# A nanobody against an archaeal RelE/StbE toxin

A phenylalanine ends the chain of the target, an archaeal mRNA interferase toxin of the RelE/StbE family. Its ring lies at a site that mixes aromatic side chains with a lysine-bearing loop. All structures and binding effects described here come from computation, and none was measured in a laboratory.

Target sequence: MSFKILLHPKAKEFLEKVDNESKRRFKNKIKELTHHPNKGKRLKYSNFWSLRVGDYRVIYEIDEEKKRVIILFIGHRKSVYDDFSKLF

Starting nanobody: QVQLVESGGGLVQAGGSLRLSCAASGSISRFLIMGWYRQAPGKQREVVATSIGDDDITYADSVKGRFTISRDNDKNTVDLQMNNLKPEDTADYYCRAVKAKSFSRRKDYWGQGTQVTVSS

Predicted structure:
């Protein structure tokens, strides 16, 4: 089963600011979700997921109906959840 | 409608402890995010501790090692154990809960606050 990966503007902004080696590492890890969208940890009480990339977390949703993984947010583990909560 | 009610605030001497509790009124709800924030006089509100999905917990650097957040889903509460309190911890403390099934379907709730005063 193959899913399309879509990047929310916030996630795209993050990737544009990191160095090329880090950007490649994030993109490779995110690409794994194409065939394994459930690879991350499901955040209880939601349809949000968290994928670990070193000290960083990639927050995403899975849209099963449209076969899409939407990358919502990327941040350091110390701040990612507080920053994500501010989008509400 | 969900209402958050904080309790446990008060006056305590430096080095002391307090336990804040926040209960969600009404039916039992499952929240993606529950957390504690504080606002000292003349300052902006700051995050103290957040719990995401029960497992992922983040603390402000100023409270690490002294404060512990915990959730009780059976009682629909989130507590903040505050140890080794300092005068700079003096603030109004606010409970927050976020109900979010997806990015487009979310609700944000705040409590009315409970005052904590730490005397030197």
């Amino acid at each position: 089963m193959s899913f399309k990966i879509l990047l929310h503007p916030k996630a795209k902004e993050f990737l544009e600011k990191v160095d090329n080696e880090s950007k490649r590492r994030f993109k490779n890890k995110i690409k794994e979700l194409t065939h394994h969208p459930n690879k991350g940890k499901r955040l209880k009480y939601s349809n949000f997921w968290s994928l670990r990339v070193g000290d960083y977390r990639v927050i995403y949703e899975i849209d099963e109906e449209k076969k899409r993984v939407i990358i919502l947010f990327i941040g350091h583990r110390k701040s990612v959840y507080d920053d994500f909560s501010k989008l509400f | 409608q969900v209402q958050l009610v904080e309790s446990g605030g008060g006056l305590v001497q430096a080095g002391g402890s307090l336990r804040l509790s926040c209960a969600a009124s009404g039916s039992i709800s499952r929240f993606l995010i529950m957390g504690w924030y504080r606002q000292a006089p003349g300052k902006q509100r700051e995050v103290v501790a957040t719990s995401i999905g029960d497992d992922d917990i983040t603390y402000a650097d100023s409270v690490k090692g002294r404060f512990t957040i915990s959730r009780d889903n059976d009682k629909n509460t989130v507590d903040l154990q505050m140890n080794n309190l300092k005068p700079e911890d003096t603030a109004d403390y606010y409970c927050r809960a976020v109900k979010a099934k997806s990015f487009s379907r979310r609700k944000d709730y705040w409590g009315q606050g409970t005052q904590v005063t730490v005397s030197s």

Numbering runs sequentially along each chain, not by an antibody scheme. The nanobody's CDR3 meets the target's terminal Phe88 and the strand residues Phe48 and Glu61. CDR2 spans the target's loop at Lys41, Lys44 and Tyr45 and its helix at Tyr81, while CDR1 touches both loop and helix. Every substitution is in the nanobody, and each round is compared with the running best, initially the starting design.

Round 1. R96Y is predicted to bind much more weakly. Arg96 in CDR3 hydrogen-bonds to the backbone of target Ser85, whereas the tyrosine variant cannot be placed reliably on the target. A rigid phenol probably cannot reproduce the reach of arginine's flexible donor group.

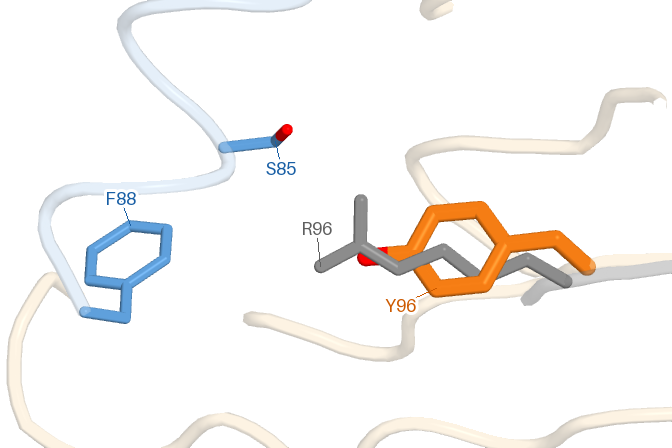
R96Y near Ser85 and Phe88, with the old side chain gray, the new one orange and target residues blue. The close-ups each come from a single predicted structure, whose polar contacts are dashed; the description keeps to bonds found in a majority of the models.

Round 2. G53E+K101Q is expected to be a weaker binder. Gly53 in CDR2 only grazes target Lys44 and Tyr45, and Lys101 in CDR3 forms a backbone-to-backbone hydrogen bond with target Asn47. Glutamate might seem a good partner for the lysine, but the variant's position is uncertain and neither change can be blamed separately.

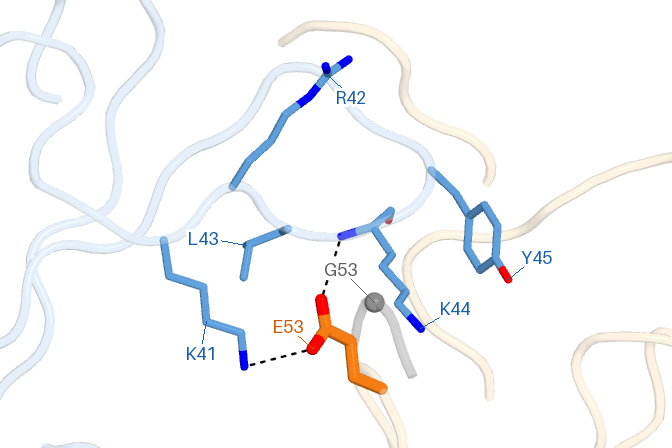
G53E beside the target stretch from Lys41 to Tyr45.

Round 3. With I52L+V98R, the nanobody is predicted to bind far more weakly. Ile52 in CDR2 rests against target Tyr81, and Val98 in CDR3 against target Phe88. No dependable complex emerges. Exchanging a compact hydrophobic group for a long, charged one may be costly, although leucine's different branching could also matter.

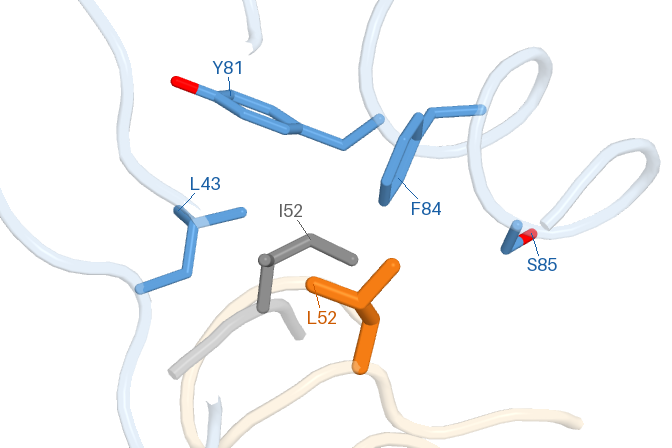
I52L near target Leu43, Tyr81, Phe84 and Ser85.

Round 4. I52M+R96G is expected to be a much weaker binder, and its binding geometry is unresolved. Methionine makes the contact with target Tyr81 depend on a more flexible chain, while glycine removes the arginine that reaches target Ser85. Losing Arg96 is a plausible cause, given round 1.

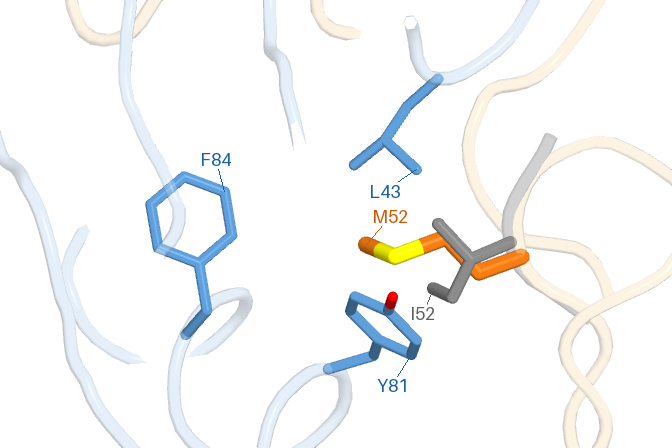
I52M near target Leu43, Tyr81 and Phe84.

Round 5. D56T+S102P is predicted to bind much more weakly. Asp56 in CDR2 pairs with target Lys41 and touches Tyr81, while Ser102 in CDR3 brushes target Phe48 and Glu61. Threonine removes a charge and proline restricts the backbone. Without a trustworthy model of the complex, their effects remain unclear.

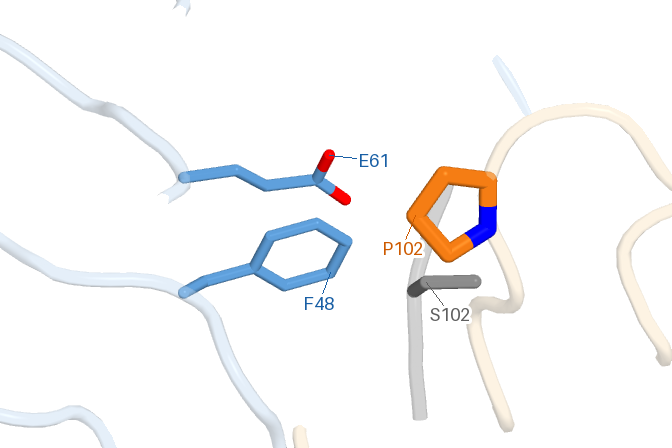
S102P, laid onto the earlier design's pose, near target Phe48 and Glu61.

Round 6. I33H yields what is expected to be a weaker binder. Ile33 in CDR1 lies against target Ser85 and Phe88, but the histidine variant has no well-defined placement. A flat, polar imidazole may fit this surface less well than a branched hydrocarbon.

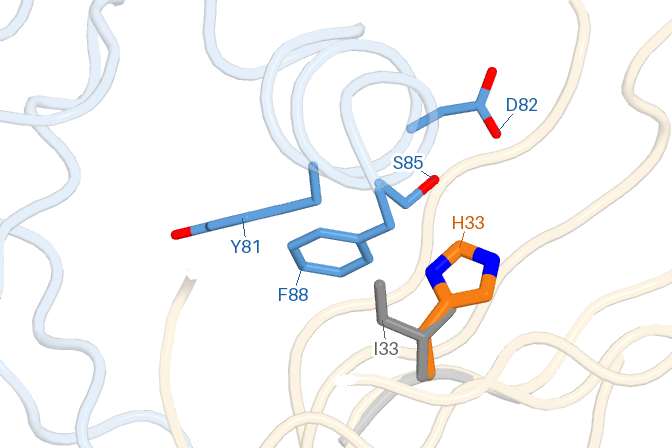
I33H near target Tyr81, Asp82, Ser85 and Phe88.

Round 7. L32S+K101S is predicted to bind far more weakly, with no reliable arrangement on the target. Leu32 in CDR1 covers target Ser46 and Phe48, a surface that serine is probably too small to fill. Lys101 bonds to target Asn47 through its backbone, so its replacement is the less obvious suspect.

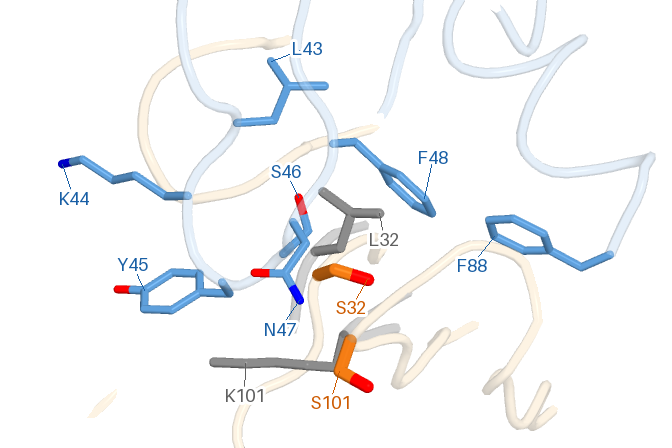
L32S+K101S near target Ser46, Asn47, Phe48 and Phe88.

Round 8. D54N is predicted to bind about as tightly as the running best. Asp54 in CDR2 forms a salt bridge with target Lys44 and a hydrogen bond with Tyr45, whereas asparagine merely touches Lys44. Framework Asn73 gains contact with target Tyr45, and Val98 loses target Phe88. The charge appears dispensable, perhaps because water competes for such pairs. The starting design stays.

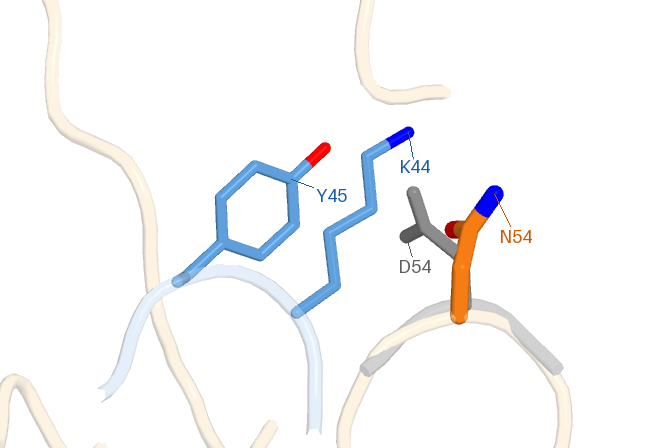
D54N beside target Lys44 and Tyr45.

Round 9. L32F+R106Q is expected to be a stronger binder and becomes the running best. Phe32 keeps leucine's contacts with target Ser46 and Phe48 and adds Leu43, while Gln106 in CDR3 touches target Phe88 as arginine did. The nanobody's Ala100 gains target Phe48 and its Phe103 gains His8, though Ile33 loses Phe88 and the backbone pairing of Lys101 with Asn47 changes. The larger ring plausibly fills the hydrophobic patch better, but the credit belongs to the pair.

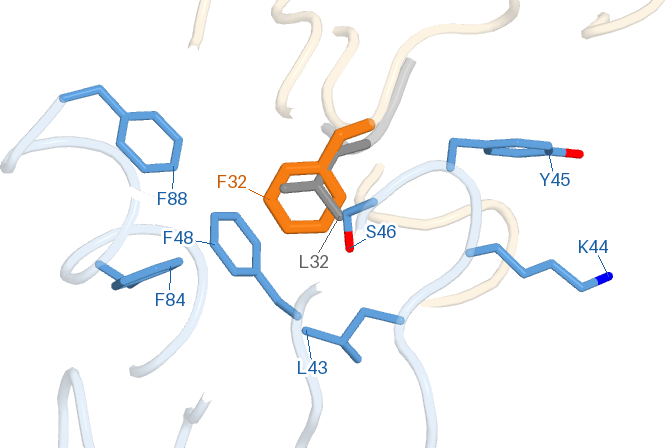
L32F among target Leu43, Ser46, Phe48, Phe84 and Phe88.

Round 10. Q106L is predicted to bind more weakly. Leucine retains glutamine's contact with target Phe88 and adds Phe48, so the contacts do not explain the decline. This position may prefer a polar group despite its aromatic neighbours.

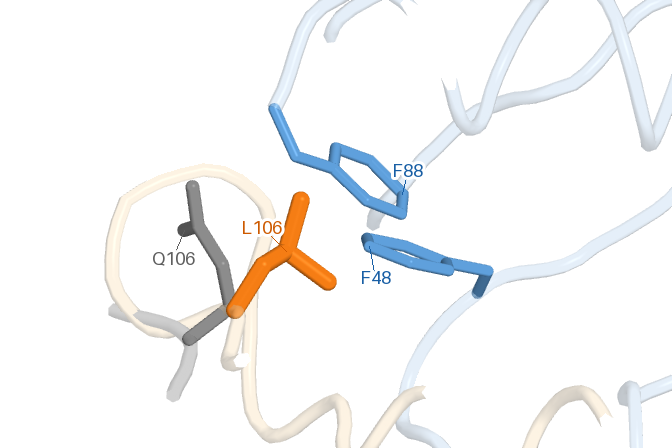
Q106L beside target Phe48 and Phe88.

Round 11. T50K+S102W is expected to be a weaker binder. Thr50 in CDR2 hardly reaches target Asp82, whereas lysine forms a salt bridge with it and a hydrogen bond to Ser85. Trp102 extends to target His8, Leu72 and Phe88, and its backbone bonds to Glu61. However, the nanobody shifts, breaking its contacts from Arg30 to target Tyr45, Val47 to Asp82 and Arg96 to Ser85. The added bulk seems to disturb the existing fit.

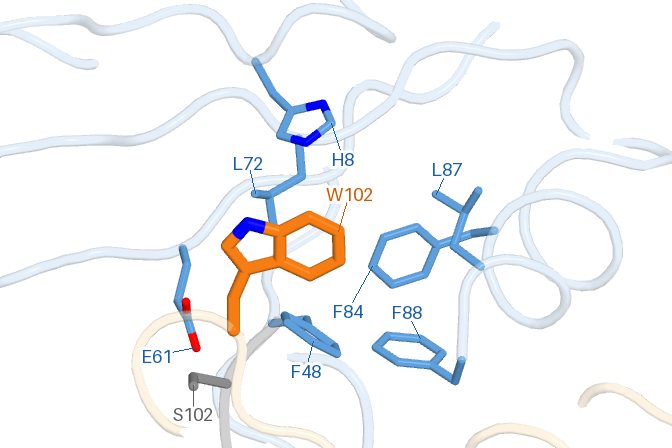
S102W near target His8, Glu61, Leu72 and Phe88.

Round 12. With G53N+S102R, the nanobody is predicted to bind more weakly. Unlike glycine, Asn53 nestles against target Lys41, Leu43 and Lys44 and hydrogen-bonds to the backbone of Arg42 and Lys44. Arg102 finds no lasting partner. Despite some gains elsewhere, Val98, Lys101 and Phe103 lose their links to target Phe88, Asn47 and His8, respectively, and this disturbance of CDR3 may outweigh the new bonds.

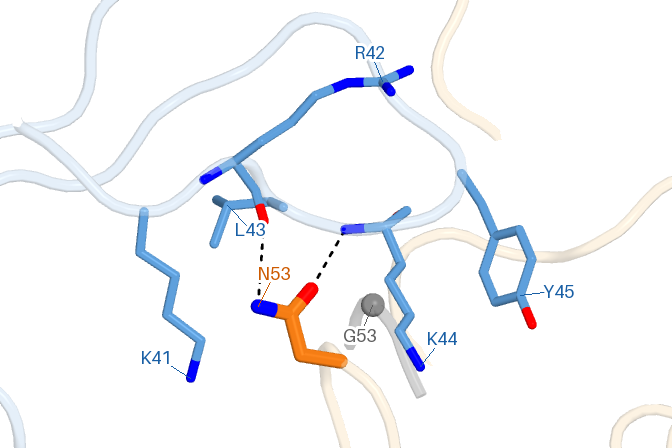
G53N beside target Lys41, Arg42, Leu43 and Lys44.

Round 13. I52Y+D54L is expected to be a weaker binder. Tyr52 keeps the contact with target Tyr81 and adds a hydrogen bond to Asp82. Leu54 still touches target Lys44 and Tyr45 but cannot form a salt bridge, and the nanobody's Asp55 loses its own with target Lys41. Since D54N was tolerated, added bulk or the loss of both bridges is a likelier cause than the charge at position 54 alone.

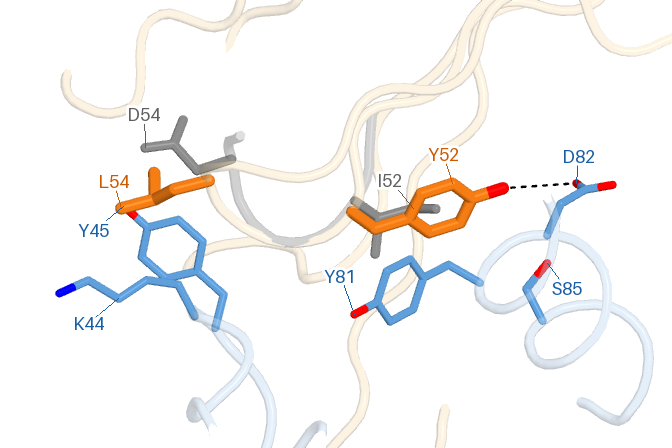
I52Y+D54L near target Lys44, Tyr45, Tyr81 and Asp82.

Round 14. F32H+A100Y is predicted to bind much more weakly and cannot be positioned with confidence. Phe32 lies against target Leu43, Ser46 and Phe48, and Ala100 in CDR3 also touches Phe48. Histidine brings polarity to this hydrophobic patch, while tyrosine may crowd it.

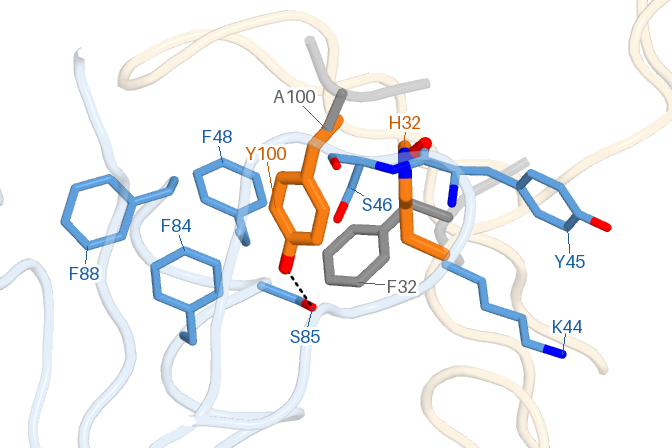
F32H+A100Y near target Ser46, Phe48, Phe84 and Phe88.

Round 15. I52V+D56N is predicted to bind more tightly, and both substitutions are carried forward. Each position touches target Tyr81 before and after. Elsewhere, Phe32 gains target Phe84, Ile33 regains Phe88 and Thr50 hydrogen-bonds to Asp82, although Arg96 loses a hydrogen bond to Ser85. A smaller side chain and one less negative charge may let the nanobody settle against the helix, but their contributions are not separated.

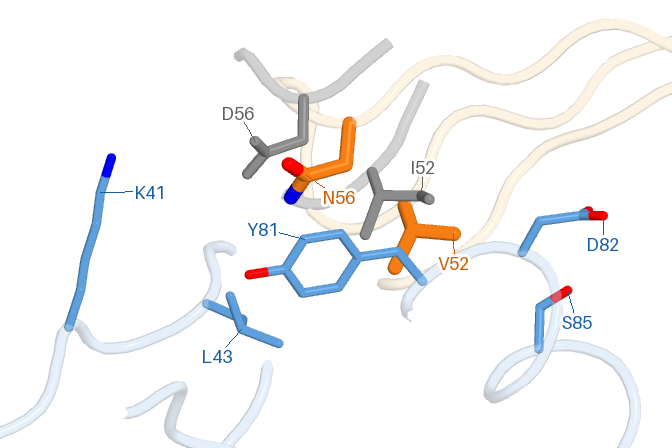
I52V+D56N near target Lys41, Tyr81, Asp82 and Ser85.

Round 16. G53L+N56F is expected to be a weaker binder. Leu53 reaches target Leu43, Lys44 and Tyr81, and Phe56 takes over asparagine's contact with Tyr81. New hydrogen bonds appear elsewhere, but Val52 loses target Tyr81, Phe32 loses Leu43 and Thr50 loses its bond to Asp82. The larger side chains seem to displace neighbours that already fit.

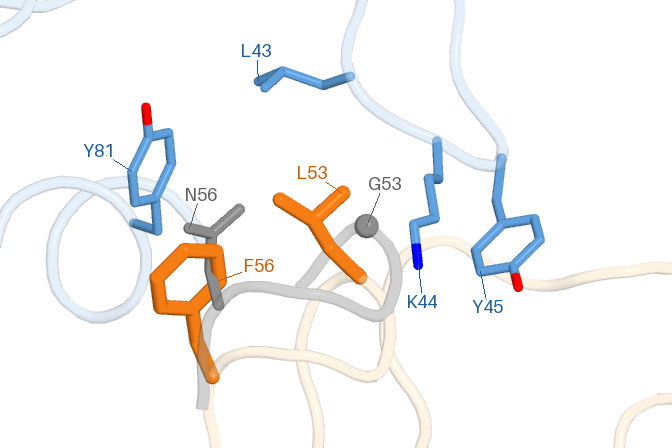
G53L+N56F near target Leu43, Lys44, Tyr45 and Tyr81.

Round 17. F32V+Q106M is predicted to bind far more weakly. In the running best, Phe32 touches target Leu43, Ser46, Phe48, Phe84 and Phe88, whereas valine keeps only Ser46. Met106 reaches target Phe48, Phe84 and Ser85 and bonds to the Phe88 backbone, while Ile33 loses Phe88 and Thr50 and Thr58 lose Asp82. Methionine apparently cannot make up for the missing ring and may carry its own cost.

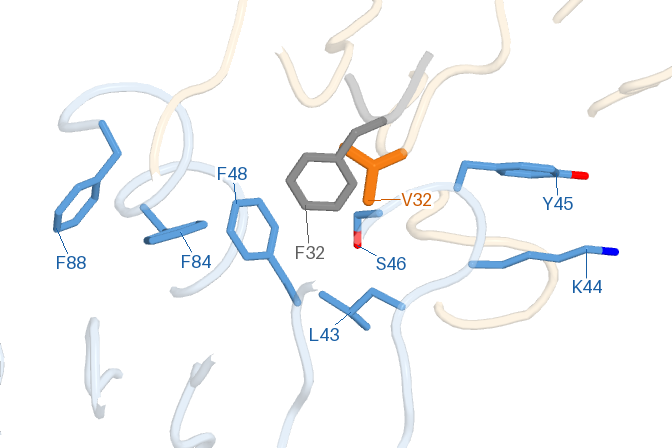
F32V among target Leu43, Ser46, Phe48, Phe84 and Phe88.

Round 18. I33H+K101L is expected to be a much weaker binder. His33 hydrogen-bonds to target Ser85 but gives up isoleucine's contact with Phe88, and Thr50 and Thr58 part from target Asp82. Leu101 preserves the backbone bond to target Asn47. Round 6 points to histidine as a liability, though leucine may add to the loss.

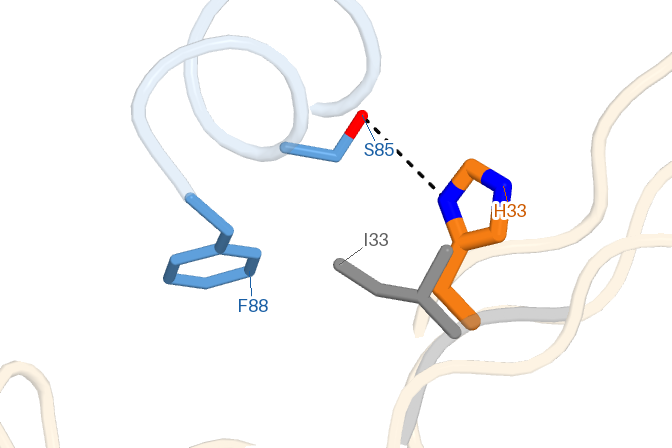
I33H beside target Ser85 and Phe88.

Round 19. Q106S is predicted to bind more tightly and becomes the running best. Serine touches target Phe88 as glutamine did. Asp54 gains contact with target Lys44, but it also did so in rounds 17 and 18, so the contacts leave the improvement unexplained. Together with Q106L, the result suggests that a small polar side chain suits this position.

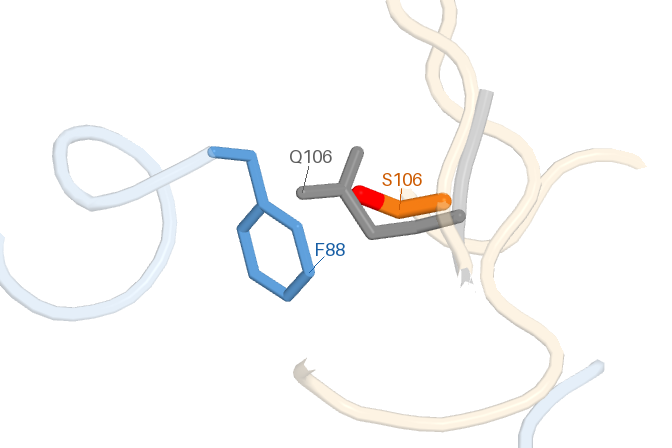
Q106S beside target Phe88.

The best design overall carries L32F+I52V+D56N+R106S. Its interface is modelled with confidence, and it is expected to be a much stronger binder than the starting nanobody.

Final nanobody: QVQLVESGGGLVQAGGSLRLSCAASGSISRFFIMGWYRQAPGKQREVVATSVGDDNITYADSVKGRFTISRDNDKNTVDLQMNNLKPEDTADYYCRAVKAKSFSRSKDYWGQGTQVTVSS

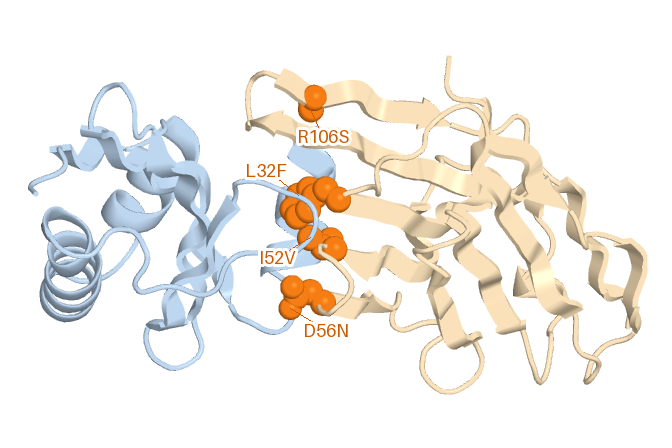
The whole final complex, with the target pale blue, the nanobody pale orange and side chains that differ from the start as orange spheres.

The predictions favor a binder that covers the target's Phe48, Phe84 and Phe88 with large hydrophobic rings. Nanobody Phe32 does so from CDR1, and Phe103, which was never varied, from CDR3. Around them, compact hydrophobic residues at binder positions 33, 98 and 100 enclose target Phe88, and a small polar serine at 106 is preferred.

Along the target's helix, the favored combination is binder Val52 and Asn56 against Tyr81, Thr50 bonding to Asp82, and Arg96 reaching the Ser85 backbone. Binder Asp54 and Asp55 meet target Lys44 and Lys41, although asparagine at 54 is predicted to serve about as well.

The changes to avoid in the binder are histidine at 33, tyrosine at 96 and leucine at 106, each unfavorable alone. Paired substitutions also argue, less firmly, against a small or polar residue at 32 and against enlarging Gly53 or Ser102. On this target, extra contacts often accompany weaker predicted binding, especially when they come at the expense of existing ones.